Substitutions in a minibinder against a CMP/dCMP-type deaminase domain

The starting design is a helical minibinder of 63 residues, modelled with its first two helices against a CMP/dCMP-type deaminase domain-containing protein.

Target sequence: MVRSEDYQAMLVVAIAEARLGLAEGGIPIGAATFDGEGNLLGRGHNRRVQENDPSVHAETDALRKAGRQRSYRNSTMVTTLVPCWYCGSSVRQFNIGTLVVGDSVNTASK

Starting binder: SKSMRELMFEMLDILIEAAEKGIKFSKEEIKKFKDAAKELEKEGDKELAERFKTLLELIKKNN

Modelled complex:
Amino acid sequence: MVRSEDYQAMLVVAIAEARLGLAEGGIPIGAATFDGEGNLLGRGHNRRVQENDPSVHAETDALRKAGRQRSYRNSTMVTTLVPCWYCGSSVRQFNIGTLVVGDSVNTASK
Amino acid sequence: SKSMRELMFEMLDILIEAAEKGIKFSKEEIKKFKDAAKELEKEGDKELAERFKTLLELIKKNN
């Protein structure tokens, strides 16, 4: 079970993705998803500049890298920046259980 | 290991570096930075809020 003290380590992964985006000349926003046991499912970064595609947010890149999962119900997503309304819709569509944004935590479950 | 607050400063420094390099942020991204600064000031974290404000001024100056 993912604990609150694990979020710092998870955010380090998202920050590493943000640094990759910066090195590529893009927007340095990173994200990562983890299963209920804390295993990495996918990580990504904003690729709006690199792919010339405004829909490739850090969150959506992380989710497409995670690929097909049986369920995201117990998953945790961490991001270096608050998701846009569009990315928030994707979080709801995938039924992600916990969203961590900077130093705040938002739960998508009931 | 780093504290959550140290990680927030690290994320902001990465954003500031991007702004210094002339990377152009969208209106939506800029709005998120403004909202974050307001929320942090409301929460009493003036130092972190001021770092977001520094980022915003740099974006205006270089974009």

The binder's first helix lies along a target helix running through Gln8, Leu11, Ile15, Arg19 and Leu22, and reaches the target's loop residues Pro28, Thr80 and Asp103. The binder's connecting loop covers target Gly26 and Ile27, and its second helix meets target Arg48, Leu81 and Val82. All structures, and all calls on whether binding improves, suffers or holds, come from computation rather than measurement. Each variant is built on and compared with the working design, the best one so far. Substitutions always refer to the binder.

1. With I23T and E29D in place, the binder is predicted to bind worse. In the binder's loop, Ile23 covers target Gly26 and Ile27, whereas the smaller, more polar threonine reaches only Ile27. On the second helix, Asp29 keeps the salt bridge to target Arg48, but binder Lys24 loses its backbone hydrogen bond with that arginine. Thinner nonpolar cover may be the cost, though the substitutions cannot be separated. The starting design remains the working design.

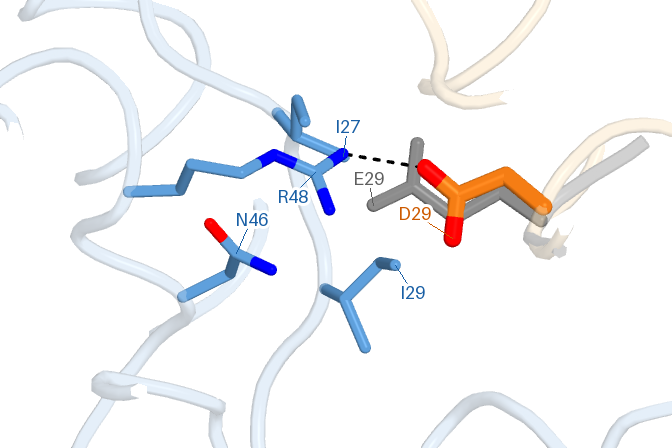
E29D near target Ile27, Ile29, Asn46 and Arg48, with the old side chain gray, the new one orange and target residues blue. These views use one predicted model apiece and draw its polar contacts as dashes; the text follows the consensus of the predictions, so the two can differ.

2. E10D with E17P is computed to be very unfavorable for binding. Both are in the first helix, where Glu10 lies against target Ile15 and forms a salt bridge with Arg19. Aspartate keeps the charge but appears too short, losing the bridge and only grazing Ile15. Pro17 gives up the glutamate's contact with target Leu22 and, lacking a backbone NH, may also strain the helix. A new contact between binder Ile14 and target Ala18 does not compensate, and neither substitution is kept.

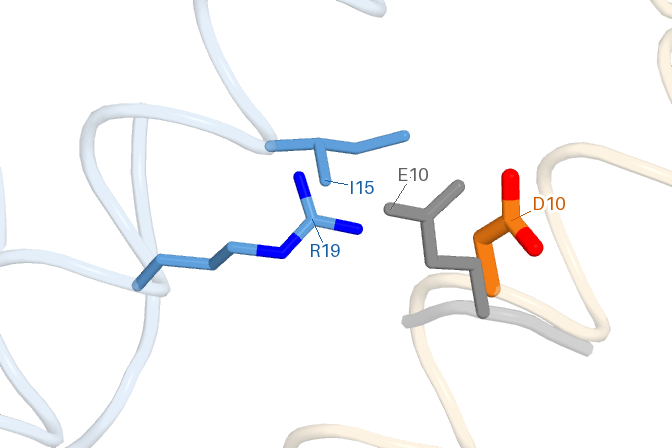
E10D beside target Ile15 and Arg19.

3. The K2R and L7H variant, assessed against the target, shows a predicted loss in affinity. Leu7, in the first helix, rests on target Gln8, Leu11 and Ile15, while histidine retains only the latter two and probably suits that greasy surface less. At the binder's tip, Lys2 only brushes target Gln8 and arginine finds no lasting partner. Binder Ser3 gains a hydrogen bond to Gln8, but the pair is dropped.

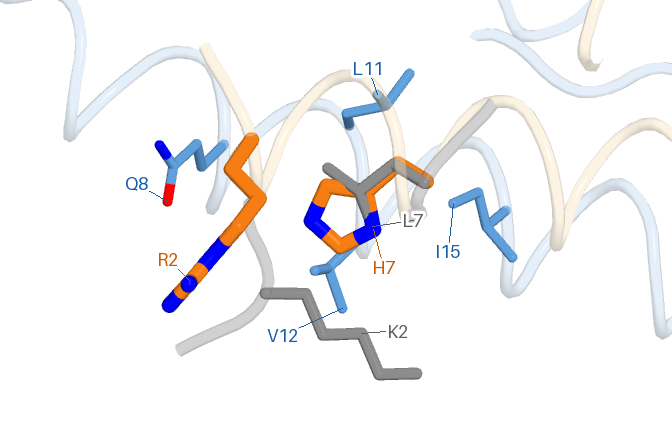
L7H and K2R with target Gln8, Leu11, Val12 and Ile15, the old binder superimposed on the new pose.

4. L7V, M11V and E17L together are likely a major setback for modelled binding. Val7 reaches only target Leu11, losing Gln8 and Ile15. Further along the first helix, Val11 keeps methionine's contacts with target Ile15 and Thr80, and Leu17 still meets Leu22, but binder Glu10 no longer lies against target Arg19. Two short valines, which are also mediocre helix formers, may leave this face underfilled. The working design is unchanged.

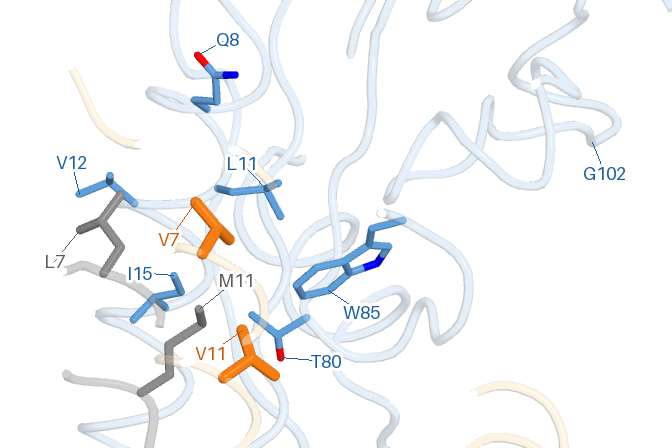
M11V and L7V among target Gln8, Leu11, Val12, Ile15, Thr80, Trp85 and Gly102.

5. As I read the prediction, I14W with L15F is a large loss for binding. In the first helix, Ile14 fits among target Arg19, Leu22 and Pro28, and Leu15 also touches Pro28. The variant cannot be placed reliably on the target, so its contacts are unknown. Crowding by the added rings is plausible, but this pair cannot show whether one or both are responsible. It is set aside.

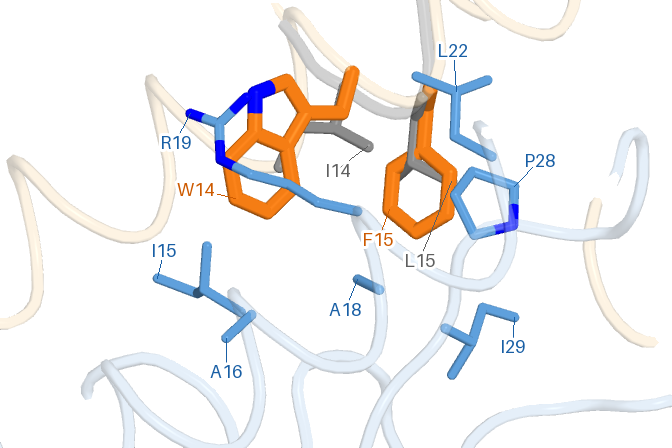
I14W and L15F overlaid on the earlier design's pose, with target Ile15, Ala16, Ala18, Arg19, Leu22, Pro28 and Ile29.

6. With L15Y, E29D and F33E, the binder's predicted affinity falls. Tyr15 extends beyond target Pro28 to Thr80 and Asp103, and hydrogen-bonds to Thr80. On the second helix, however, Glu33 replaces a phenylalanine lying against target Leu81 with a negative charge near Asp103, where repulsion is likely. Asp29 trades the Arg48 salt bridge for contact with Leu81, and binder Lys24, Phe25 and Lys32 also lose interactions. These losses may mask any benefit from tyrosine, and none of the three is kept.

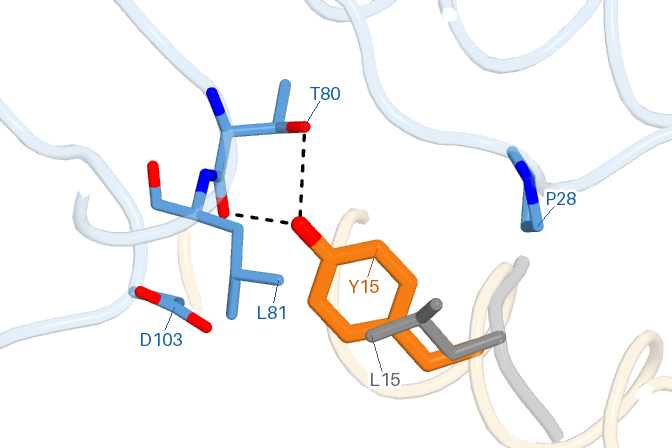
L15Y with target Pro28, Thr80, Leu81 and Asp103.

7. With E10Q and E29G in place, the binder is expected to bind much worse. The salt bridges to target Arg19 and Arg48 both disappear: neutral Gln10 only skims Ile15 and Arg19, and Gly29 has no side chain to offer. The binder settles in a different position, losing the Lys24 hydrogen bond and the contact of its Lys32 with target Leu81. The two acids may help hold it in register, and both stay.

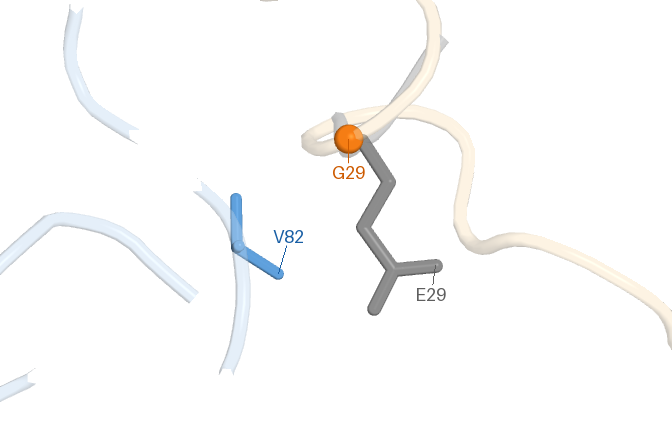
E29G with target Val82, the old binder superimposed on the new pose.

8. L7I, E29M and L48I are together predicted to be unfavorable for binding. Ile7 keeps leucine's target partners, and binder position 48, in the third helix, is off the interface with either residue. Met29 exchanges the salt bridge to target Arg48 for nonpolar contact with Ile27, Ile29 and Leu81, and the binder's Lys24 hydrogen bond goes too. That exchange is the most visible change, though the isoleucines could also affect the helices. The variant is discarded.

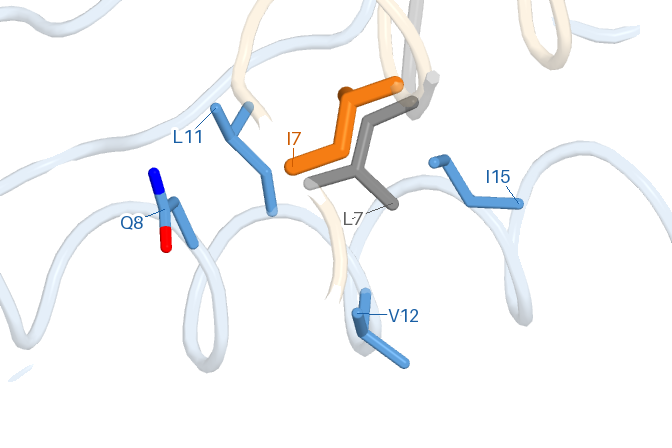
L7I against target Gln8, Leu11, Val12 and Ile15.

9. Set against the target, the K2H, A18I and F25E variant gives a large computed loss in affinity. No dependable binding arrangement emerges, so only the old contacts offer clues. Binder Lys2 is peripheral, but Ala18 in the first helix sits against target Pro28, and Phe25 in the loop covers Ile27. Isoleucine may be too bulky for the first spot, and glutamate too polar for the second. Nothing carries forward.

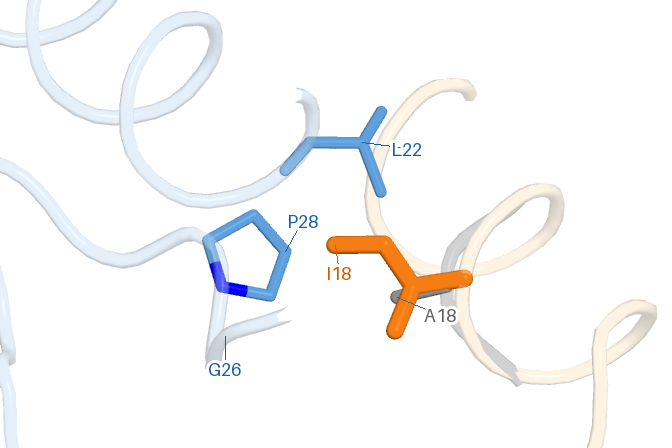
A18I overlaid on the earlier design's pose, with target Leu22, Gly26 and Pro28.

10. I14V with K21A is likely a setback for predicted binding. Val14 keeps target Arg19 and Pro28 and adds Ala18, but loses Leu22. Lys21, late in the first helix, only grazes that leucine, and alanine has no lasting contact. Binder Glu10 also comes away from target Ile15. Trimming both side chains may loosen the fit along the target helix, and the working design stands.

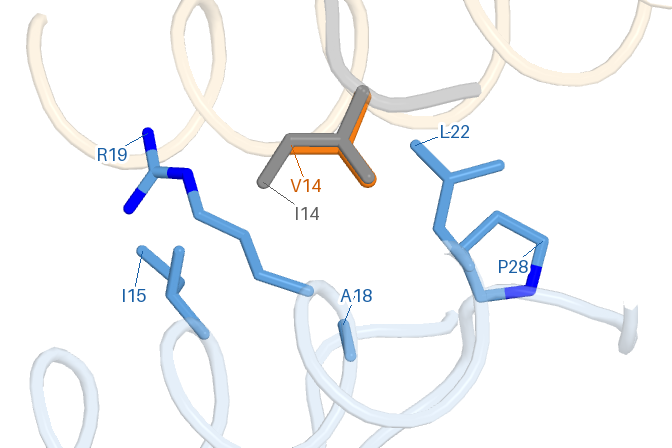
I14V among target Ile15, Ala18, Arg19, Leu22 and Pro28.

11. To my eye, the model makes A18M with K32F a heavy loss for binding. It yields no trustworthy placement of the binder. Methionine, like isoleucine earlier, may not fit where Ala18 meets target Pro28. On the second helix, Lys32 lies along target Leu81 and Val82 and hydrogen-bonds to the backbone of Val82 and Pro83, bonds a phenyl ring cannot make. Either could be responsible, and neither is kept.

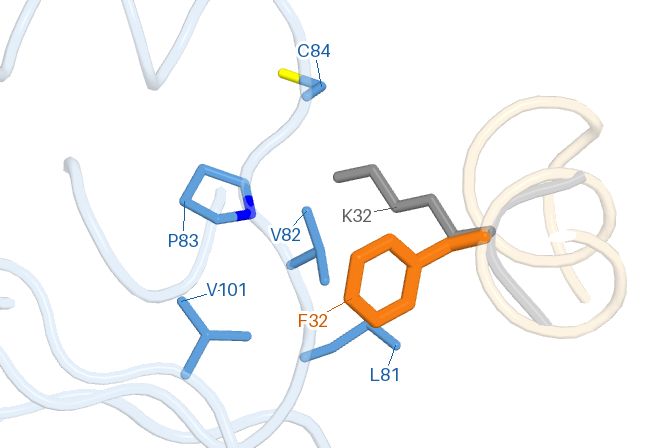
K32F overlaid on the earlier design's pose, with target Leu81, Val82, Pro83, Cys84 and Val101.

12. With L15M, E29D and F33L, the modelled affinity stays about where it was. Met15 touches target Leu81 instead of Pro28, and Leu33 preserves phenylalanine's contact with Leu81. Asp29 moves to Leu81 as well, and both its salt bridge and the binder's Lys24 hydrogen bond to target Arg48 are lost. Those polar links therefore seem dispensable here, perhaps because Leu81 stays well covered. With no gain, the working design remains.

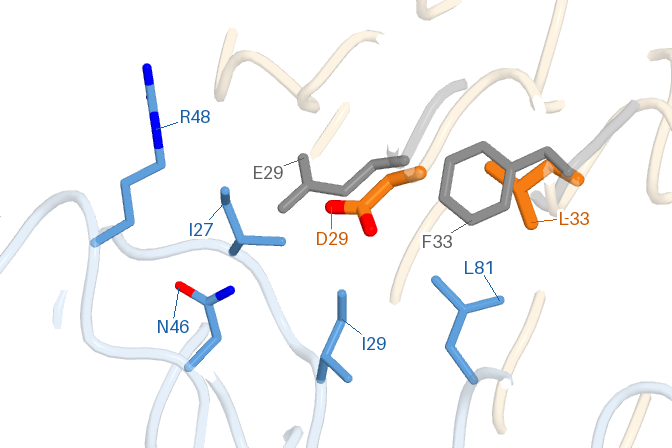
E29D and F33L with target Ile27, Ile29, Asn46, Arg48 and Leu81.

13. With E10L, I14G and K21H in place, the binder is predicted to bind far worse. The model cannot settle on a bound arrangement. Leu10 cannot form a salt bridge with target Arg19, and Gly14 removes the side chain lying among Arg19, Leu22 and Pro28 while probably weakening the helix. These seem likelier causes than His21, which replaces a marginal contact. All three are dropped.

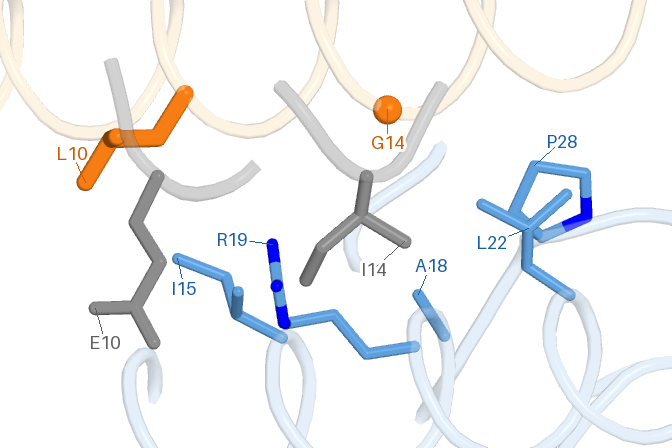
I14G and E10L with target Ile15, Ala18, Arg19, Leu22 and Pro28.

14. K2P with S26D is computed to be roughly neutral for binding. Pro2 brushes target Gln8 much as lysine does. In the binder's connecting loop, Asp26 offers a complementary charge to target Arg48, yet in this model it only grazes the arginine, like the serine it replaces. The interface is essentially unchanged, and the pair is not adopted.

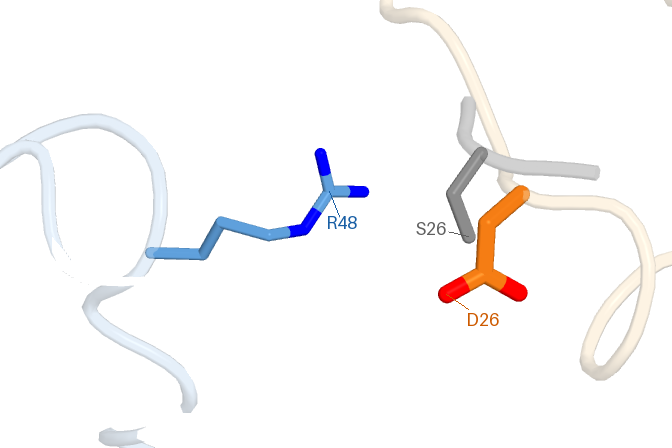
S26D beside target Arg48.

15. The K21E and E29Y variant shows a steep predicted loss in affinity for the target. Glu21 stays at the fringe of target Leu22. Tyr29 gives up the Arg48 salt bridge to lie against target Ile29 and Leu81, and the binder moves, with its Lys32 and Phe33 leaving Leu81 and its Lys24 hydrogen bond lost. The large ring may displace the neighbors that normally cover that leucine. The starting design is still the working design.

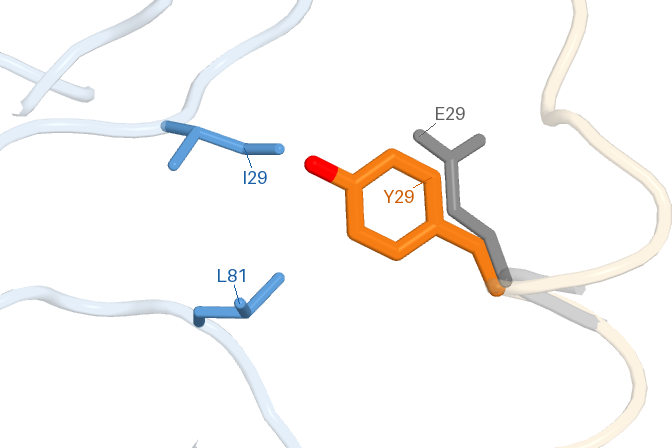
E29Y with target Ile29 and Leu81, the old binder superimposed on the new pose.

16. M11I with L15F is likely an improvement in computed binding. Ile11 keeps target Ile15 and Thr80 and adds Leu11 and Gly102. Phe15 keeps target Pro28 and extends to Ile29 and Leu81. Together they appear to fill the nonpolar space between the target's helix and loops more completely, though neither earns the credit alone. Since Phe15 fits here, tryptophan becomes the likelier problem in variant 5. This is the new working design.

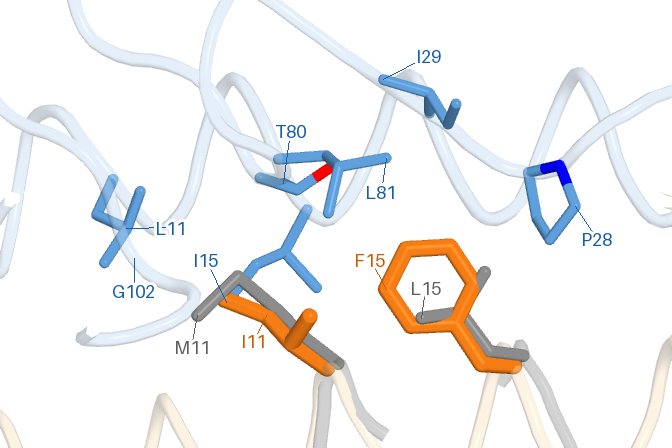
M11I and L15F among target Leu11, Ile15, Pro28, Ile29, Thr80, Leu81 and Gly102.

17. My reading is that K2R, L7R and I14L amount to a predicted loss for binding. In the working design, Leu7 now also reaches target Val12. Arginine loses that contact and brings a charge next to Leu11 and Ile15, which probably suits them poorly. Arg2 again finds no lasting partner. Leu14 keeps target Arg19 and Pro28 and adds Ala18, and binder Ser3 meets Gln8, but binder Phe25 loses its contact with Pro28. The working design stays as in variant 16.

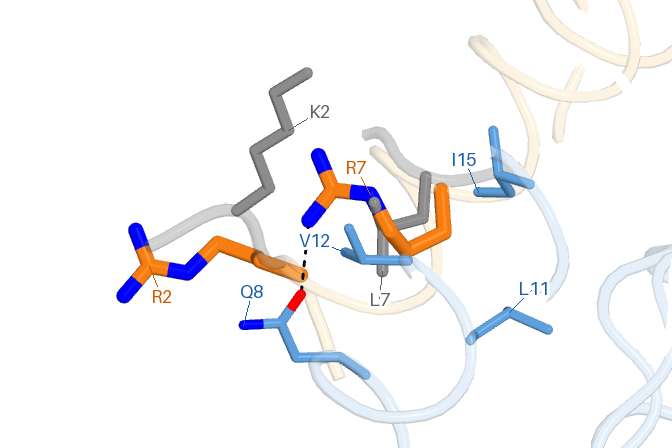
L7R and K2R with target Gln8, Leu11, Val12 and Ile15.

18. With S26D, E39R and F52Y, the binder's predicted affinity rises. On the second helix, Glu39 has no lasting target contact, whereas arginine lies against target Asp103, forming a salt bridge and a hydrogen bond to its backbone. Asp26 now makes the salt bridge with target Arg48 that it lacked in variant 14. In the third helix, Tyr52 only skims Asp103, which phenylalanine contacts more fully. The new charge pairs are the likely benefit, though no variant isolates them. All three are kept.

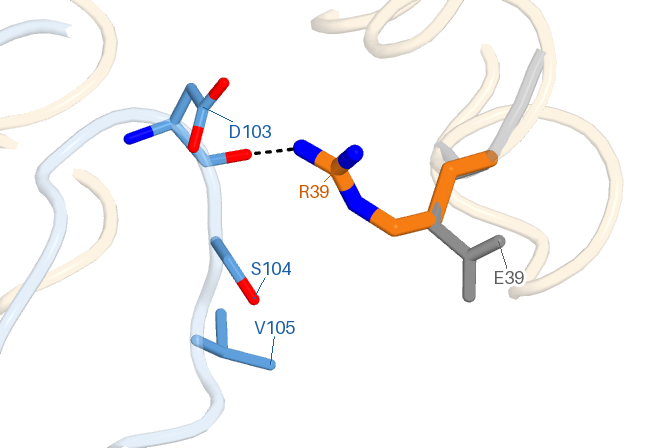
E39R with target Asp103, Ser104 and Val105.

Variant 18 is the best design overall, carrying M11I, L15F, S26D, E39R and F52Y. It is predicted to bind far better than the starting design, with a confidently modelled interface.

Final binder: SKSMRELMFEILDIFIEAAEKGIKFDKEEIKKFKDAAKRLEKEGDKELAERYKTLLELIKKNN

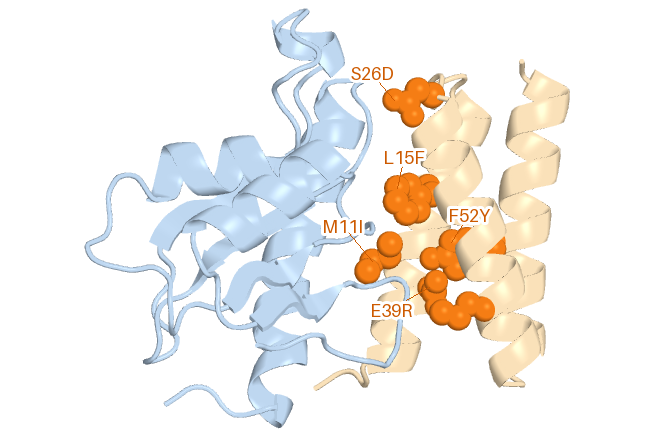
The whole final complex, with the target pale blue, the binder pale orange and side chains that differ from the start as orange spheres.

The predictions favor a well-filled nonpolar center, carried by binder Leu7, Ile11, Ile14 and Phe15 over target Leu11, Ile15, Pro28, Thr80 and Leu81. Around it, they favor a small residue at binder position 18 and hydrophobic residues at 23, 25 and 33, covering target Ile27 and Leu81. At the rim they favor polar partners with enough reach: binder Glu10 for target Arg19, Asp26 and Glu29 for Arg48, Arg39 for Asp103, and Lys32 for the backbone at Val82. The Glu29 salt bridge can be lost in at least one setting without a predicted penalty.

Because every variant combines substitutions, the warnings are inferences. The predictions argue against shorter or polar side chains at binder position 7, glycine or tryptophan at 14, bulk at 18, proline within the first helix, and glycine or a large ring at 29. They also argue against giving up the salt bridge to target Arg19 or placing an acid beside target Asp103.